Shaping a nanobody against homoserine dehydrogenase

A lone tryptophan is the only aromatic residue in a patch of helices and loops on homoserine dehydrogenase from Pseudomonadota, the target of this 114-residue nanobody. All structures and binding outcomes here are predicted by computation, not measured in a laboratory.

Target sequence: MEQQNIAIIGLGRVGAVFLERLLQLDKHGINIVCVAELKETSGRLLAQDNEVKIVDLAEMITISNEIEIIFDFTGDDKTRKTLRDKLALVNNHYTIVAPENIAKIIWAVMGNQIPFPDFHNEKGY

Starting nanobody: QVQLVETGGGLVQPGGSLRLSCTASGFTFSENSMTWYRQAPGKQRELVAVIYAGPDRTNYTDSVRGRFTISRDNTKNMVYLQMNSLKPEDTAVYYCNVLGSASWGQGTQVTVSS

Backbone model:
């Protein structure tokens, strides 16, 4: 069966909910290759409990050939730019770094009635 | 709109116990994971415990593991934090929240002092 191989960066709020929903889906063909979270957030604890591989950004780039989409839920534009630049440096032109508006769409589709976090001047966690 | 009301805080001696309660509204409670955070004066808000939606799975930060127990009652839209073997370093304002929300309640003060 064809798998959609993804990675998630940022597991504080939106990313934590996203990870939780994905782990509840048994039959949709989504494979979580790895996740990255620097802080002891509920999402990081969830990843540990479910044996989801936790990496830093450098390691994520090293294995990026196995990843079709990287979802960036940090709310940090510099992180997204760094990812795209590093992927280009390793000649990876096929891994997609999801733009910020995808996070808003995913949040809406998840249907949890909780407003999308807005952290213009604060890091989301 | 998410609304969170924390109660049950107070002054307690070291080694004592408290049970915090949180009433939540503005979202489908049973389908969402709930958290407890705390914030000591001059410190950043830090995660304490989480109770996930679905099968009752819980997790805790190392500083409280074995002493605190998070639980929920989906019929009453309530989440609880049972705090045992309290230490002075547990002194903080405690907040509940729903996973994914940036909205906070007033919190409830817990003070552990001789």
């Amino acid at each position: 069966m064809e798998q959609q191989n993804i990675a998630i960066i940022g597991l504080g709020r939106v990313g934590a909910v996203f990870l939780e929903r994905l782990l509840q889906l048994d039959k949709h063909g989504i494979n979580i290759v790895c996740v990255a979270e620097l802080k002891e957030t509920s999402g990081r604890l969830l990843a540990q409990d479910n044996e989801v591989k936790i990496v830093d950004l450098a390691e994520m780039i090293t294995i990026s050939n196995e990843i079709e989409i990287i979802f960036d839920f940090t709310g940090d534009d510099k992180t997204r730019k760094t990812l795209r630049d590093k992927l280009a440096l390793v000649n990876n032109h096929y891994t997609i770094v999801a733009p910020e508006n995808i996070a808003k769409i995913i949040w809406a589709v998840m249907g949890n009635q909780i407003p999308f976090p807005d952290f213009h001047n604060e890091k989301g966690y | 709109q998410v609304q969170l009301v924390e109660t049950g805080g107070g002054l307690v001696q070291p080694g004592g116990s408290l049970r915090l309660s949180c009433t939540a509204s503005g979202f489908t409670f049973s389908e969402n994971s709930m958290t407890w955070y705390r914030q000591a004066p001059g410190k950043q808000r830090e995660l304490v415990a989480v109770i996930y939606a679905g099968p009752d799975r819980t997790n805790y930060t190392d500083s409280v593991r074995g002493r605190f127990t998070i639980s929920r009652d989906n019929t009453k839209n309530m989440v609880y934090l049972q705090m045992n073997s309290l230490k002075p370093e547990d002194t903080a304002v405690y907040y509940c929240n729903v996973l994914g929300s940036a909205s906070w309640g007033q919190g409830t003060q817990v003070t552990v002092s001789s």

Numbering is sequential along each chain rather than by an antibody scheme. Each variant makes one substitution in the incumbent, the best nanobody so far.

Problem. Gly100, in the binder's CDR3 loop, grazes target Arg13, Val17, Trp107, Ile114, Pro115 and Pro117. Is the nanobody a worse binder after G100S?

Solution. Yes, it is predicted to bind worse, and glycine stays. The variant cannot be placed reliably on the target. Even serine may crowd this spot, or the loop may need glycine's flexibility.

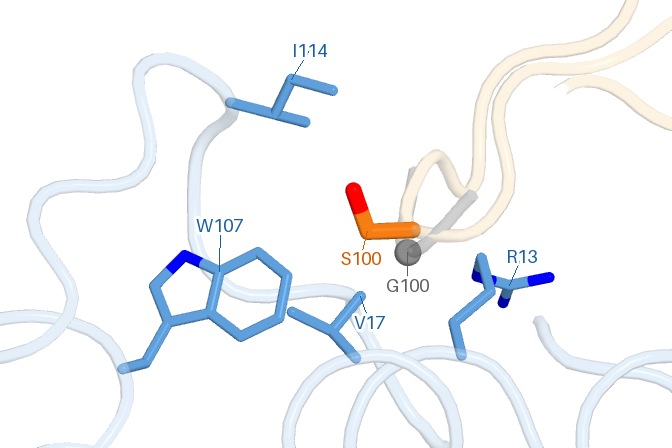
G100S, with the old residue gray, the new orange, and target Arg13, Val17, Trp107 and Ile114 blue. Here and below, any dashes link polar atoms that lie close in one sampled model; the text follows the consensus of the predictions, so the two can differ.

Problem. Thr28 in CDR1 lightly brushes target Gln113. Does the T28L variant hold on as well as the incumbent?

Solution. Yes, about as well in the prediction, so the incumbent stands. Leu28 hydrogen-bonds to target Gln113 through its own backbone, which probably owes little to the side chain.

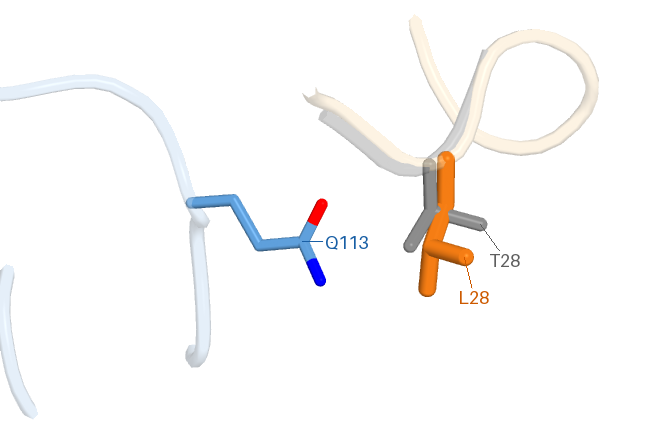
T28L beside target Gln113.

Problem. Ala53 in CDR2 only just reaches target Glu20 and Gln24. Is A53E an improvement or a regression?

Solution. A regression in computed binding, and it is dropped. No dependable bound arrangement emerges, plausibly because the new carboxylate repels target Glu20.

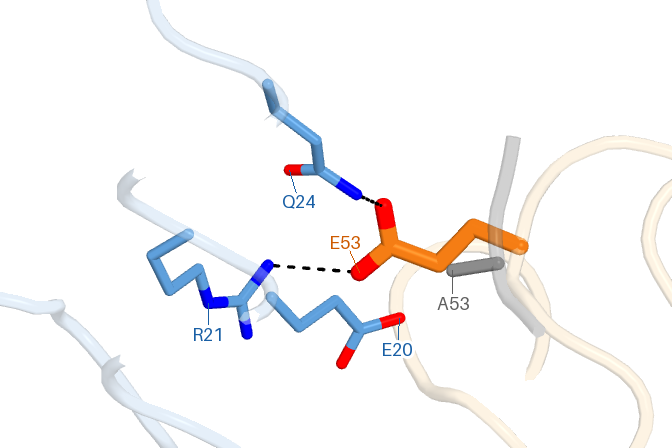
A53E with target Glu20, Arg21 and Gln24.

Problem. Phe27 in CDR1 makes glancing contact with target Gln113 and Ile114. How does F27S change affinity?

Solution. It is expected to lower it, so phenylalanine remains. The variant's placement is uncertain. Such light contacts hardly explain the loss, though the ring may support the shape of CDR1.

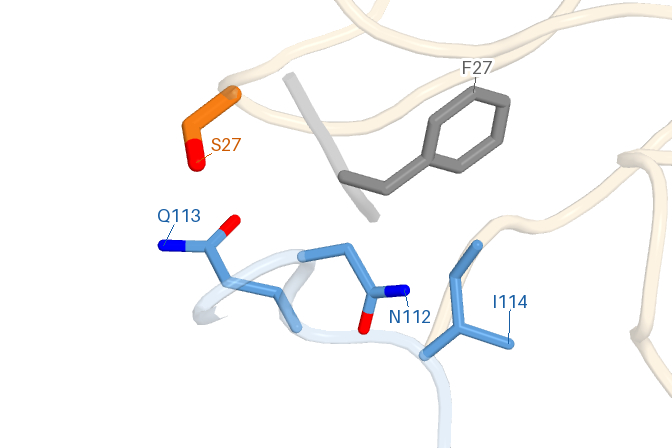
F27S laid onto the incumbent's pose, near target Asn112, Gln113 and Ile114.

Problem. Ser33 in CDR1 hydrogen-bonds to target Glu20. Is S33R bad news for binding?

Solution. Yes, predicted binding suffers, and serine is kept. No convincing complex forms in the model. Arginine complements glutamate in charge, but is probably too long for a gap that a hydroxyl already bridges.

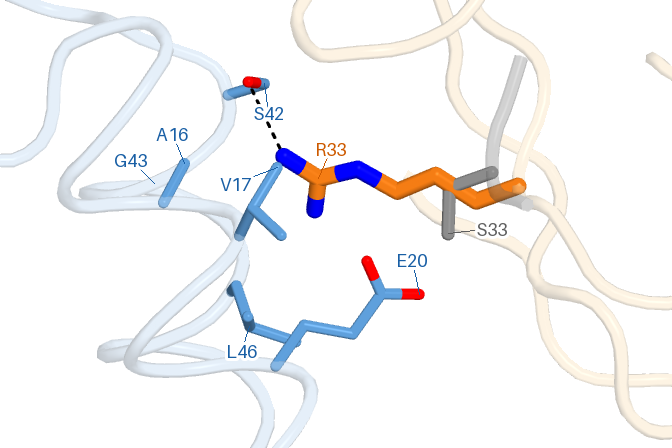
S33R among target Ala16, Val17, Glu20, Ser42 and Leu46.

Problem. Binder Gly100 lies loosely against a largely nonpolar target patch that includes Val17, Trp107 and Ile114. Would G100Y help or hurt the interaction?

Solution. Hurt, by the prediction, and the incumbent stays. The variant finds no clear seat. With serine also losing, the obstacle seems to be space or backbone shape rather than polarity.

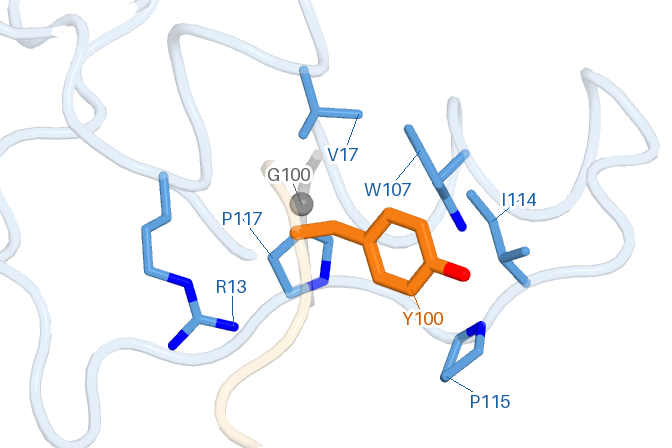
G100Y with target Arg13, Val17, Trp107, Ile114, Pro115 and Pro117.

Problem. Tyr52 in CDR2 hydrogen-bonds to the target backbone at Ser42 and Leu46 and rests against Leu46. Does Y52L make a worse binder?

Solution. Yes, modelled binding is worse, and tyrosine is retained. The docking becomes doubtful. Leucine is hydrophobic but has no hydroxyl, so it likely forfeits those hydrogen bonds.

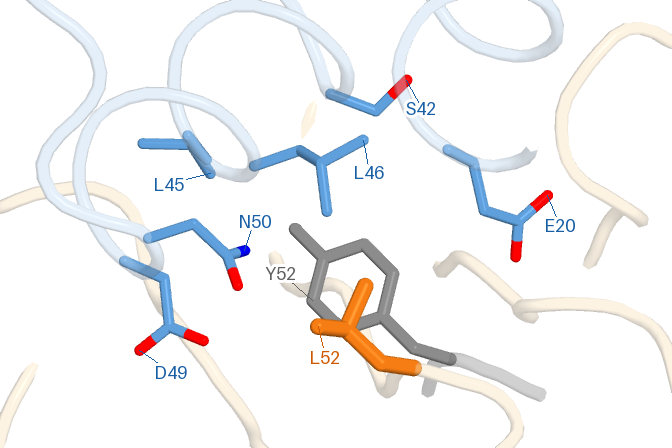
Y52L near target Ser42, Leu45, Leu46 and Asp49.

Problem. The methyl group of binder Ala53 skims target Glu20 and Gln24. Does the A53I variant hold on as well as before?

Solution. Yes, and it is predicted to hold better, becoming the incumbent. Ile53 presses against both target residues. It probably covers their methylene groups without the repelling charge that glutamate brings.

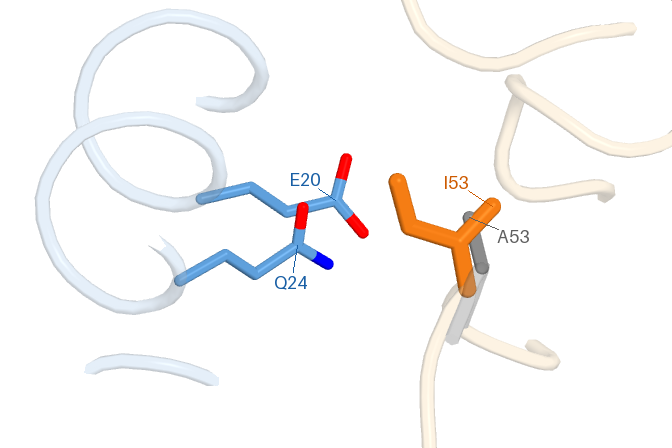
A53I beside target Glu20 and Gln24.

Problem. In this new incumbent, Gly100 still grazes target Arg13, Val17, Trp107, Ile114 and Pro117. Is G100V an improvement or a regression?

Solution. A large predicted regression, and it is discarded. There is no trustworthy bound structure. Losses with polar, aromatic and branched side chains suggest that this position needs glycine's size or backbone freedom.

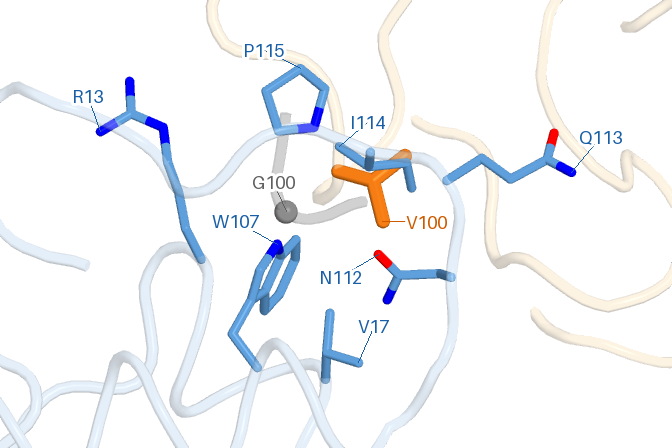
G100V laid onto the incumbent's pose, near target Arg13, Val17, Trp107 and Ile114.

Problem. Binder Ser33 retains its hydrogen bond to target Glu20. How does S33N change affinity?

Solution. Computed affinity falls sharply, so serine stays. The binding geometry is unresolved. Asparagine, like arginine, can donate hydrogen bonds, which suggests that serine's short reach is what matters.

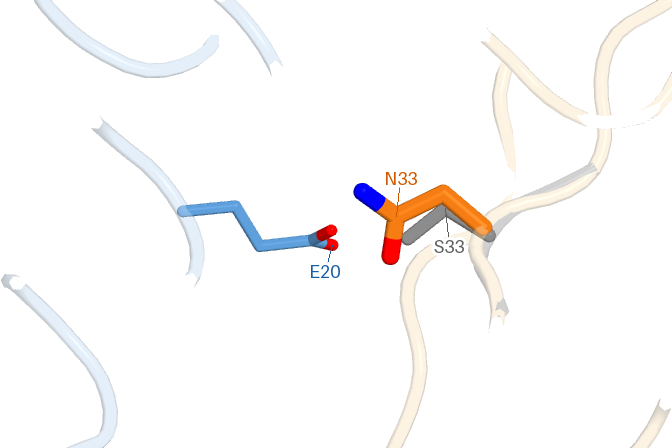
S33N laid onto the incumbent's pose, beside target Glu20.

Problem. Asn59 in CDR2 lies against target Leu45 and hydrogen-bonds to target Asp49. Is N59D bad news for binding?

Solution. Yes, predicted binding suffers badly, and asparagine is kept. The variant has no reliable placement. The shape scarcely changes, so the likely cause is trading a hydrogen-bond donor for a negative charge facing another.

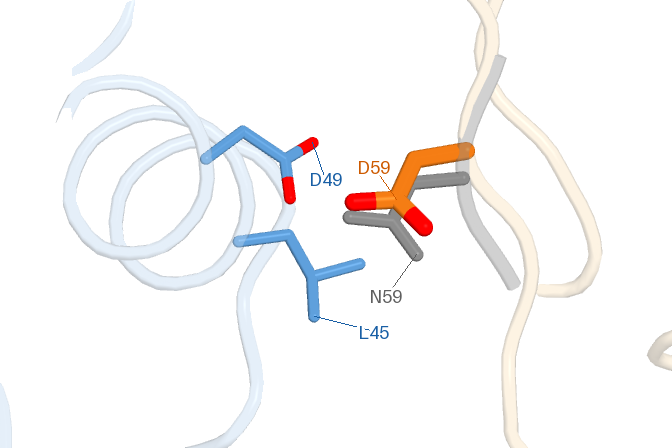
N59D with target Leu45 and Asp49.

Problem. Glu31 in CDR1 has marginal contact with target Arg21. Would E31L help or hurt?

Solution. It hurts modelled binding and is not carried forward. Yet the binder's backbone gains hydrogen bonds, from Leu31 to target Arg21 and from Ile53 to target Glu20. These contacts do not explain the result; lost long-range attraction to the arginine might.

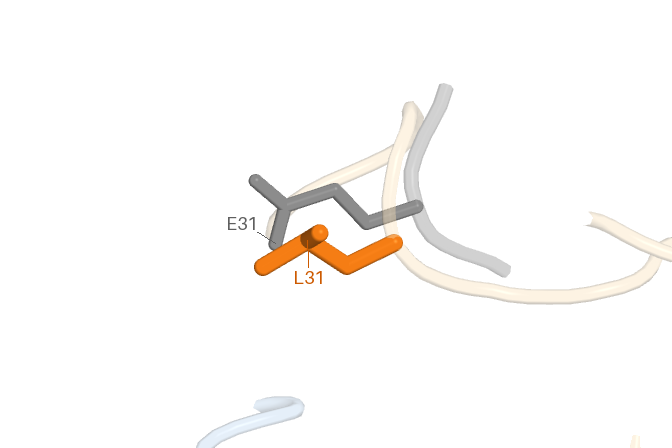
E31L, with no target residue near enough to be drawn.

Problem. Asn32 in CDR1 sits at the fringe of target Arg21, Asn112 and Ile114. Is the nanobody a worse binder after N32Y?

Solution. No, it is predicted to bind better and becomes the incumbent. Tyr32 hydrogen-bonds to the backbone of target Gln113 and lies against that residue and Ile114. Binder Phe27 also settles against target Ile114, while binder Ile53 and Leu99 lose their packing against target Glu20 and Ala16, respectively. The firmer grip on the target loop apparently outweighs those losses.

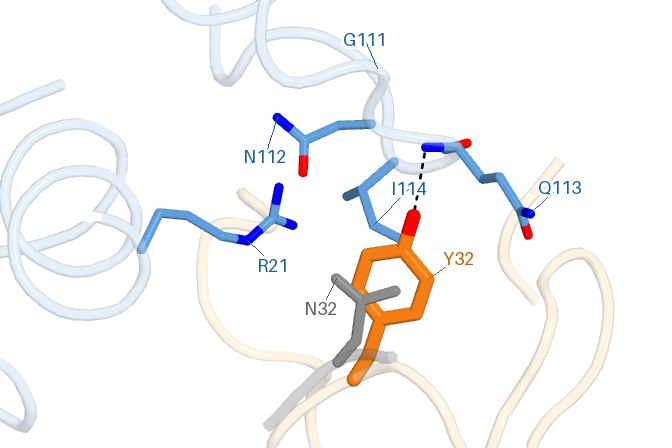
N32Y with target Arg21, Gly111, Asn112, Gln113 and Ile114.

Problem. Leu99 in CDR3 now rests only against target Val17. Does the L99M variant hold on as well?

Solution. Yes, and better still in the prediction, so it takes over as incumbent. Met99 contacts target Ala16, Val17, Glu20 and Ser42. Its flexible, unbranched chain probably fits between these helices more closely than leucine's fork.

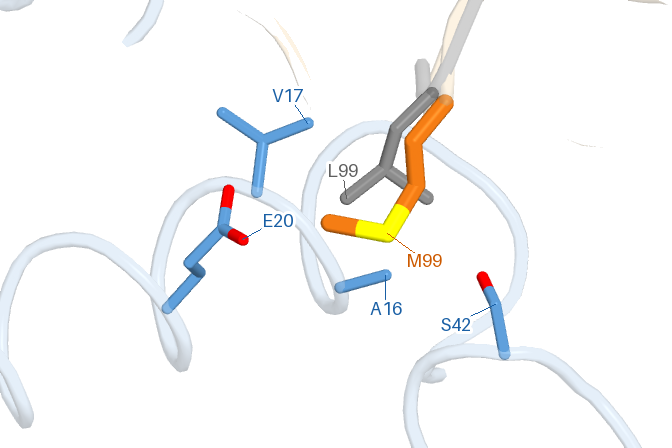
L99M among target Ala16, Val17, Glu20 and Ser42.

Problem. Binder Tyr32 covers target Gln113 and Ile114 and bonds to the former's backbone. Is Y32S an improvement or a regression?

Solution. A steep regression in computed binding, so tyrosine remains. Ser32 makes no lasting target contact. Hydrogen bonds also vanish between binder Thr28 and target Gln113, and between the backbone of binder Asp62 and target Glu40. Serine, like asparagine, seems too short to secure the loop.

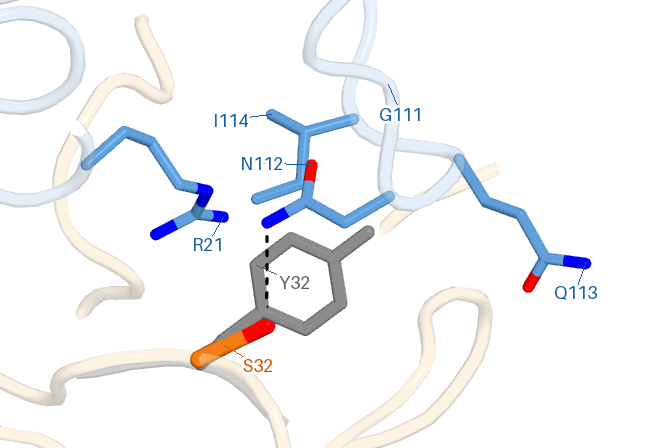
Y32S with target Arg21, Gly111, Asn112, Gln113 and Ile114.

Problem. Binder Tyr52 still leans on target Leu46 and bonds to the backbone there and at Ser42. How does Y52S change affinity?

Solution. It is expected to lower it greatly, and the incumbent stands. Ser52 scarcely reaches target Leu46. Binder Asn59 loses its bond to target Asp49, and binder Val50 and Met99 lose contact with target Ser42 and Val17, respectively. New packing of binder Leu47 and Val50 against target Leu45, and a bond from the binder's Ser33 backbone to target Glu20, do not compensate. Together with Y52L, this suggests that the position needs both ring and hydroxyl.

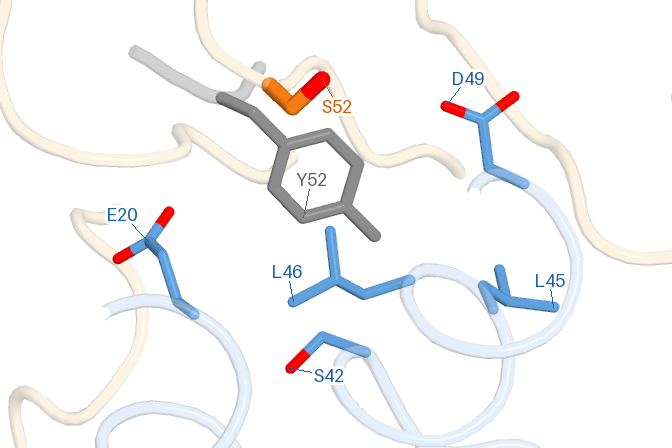
Y52S near target Glu20, Ser42, Leu45, Leu46 and Asp49.

Problem. Binder Met99 nestles among target Ala16, Val17, Glu20 and Ser42. Is M99W bad news for binding?

Solution. Yes, predicted binding suffers severely, and methionine is kept. No credible complex emerges. The rigid indole is probably too bulky for a space that accepts leucine and favors methionine.

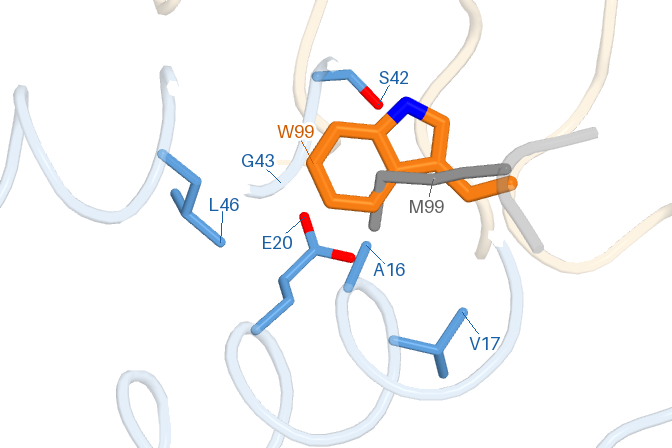
M99W among target Ala16, Val17, Glu20, Ser42, Gly43 and Leu46.

The best design combines A53I, N32Y and L99M. It is predicted to bind far better than the starting nanobody, with moderate confidence in the modelled interface.

Final sequence: QVQLVETGGGLVQPGGSLRLSCTASGFTFSEYSMTWYRQAPGKQRELVAVIYIGPDRTNYTDSVRGRFTISRDNTKNMVYLQMNSLKPEDTAVYYCNVMGSASWGQGTQVTVSS

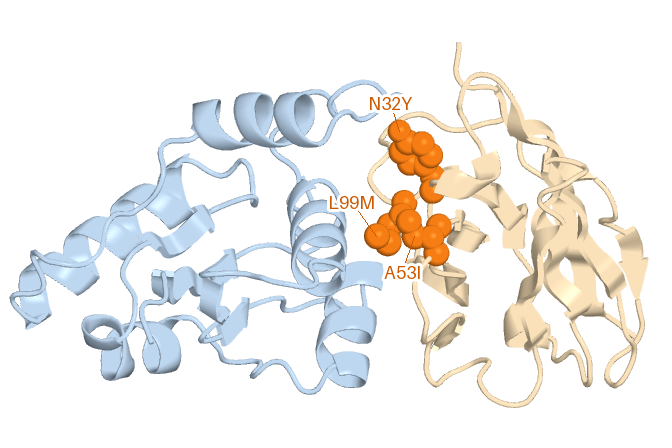
The final complex, with the target pale blue, the binder pale orange and the substituted side chains as orange spheres.

The predictions favor a binder with tyrosines at 32 and 52, each combining packing with hydrogen bonding to the target backbone, one at the Gln113 loop and the other along the Ser42 to Leu46 helix. They favor nonpolar side chains of moderate size at 53 and 99: isoleucine against target Gln24, and methionine between the helices. Binder Ser33 and Asn59 serve as neutral hydrogen-bond partners for target Glu20 and Asp49. Binder Phe27, Glu31 and Gly100 are worth keeping, while position 28 accepts threonine or leucine. The predictions argue against acidic residues at binder positions 53 and 59, shortening either tyrosine, enlarging Ser33 or Gly100, and placing a bulky ring at 99.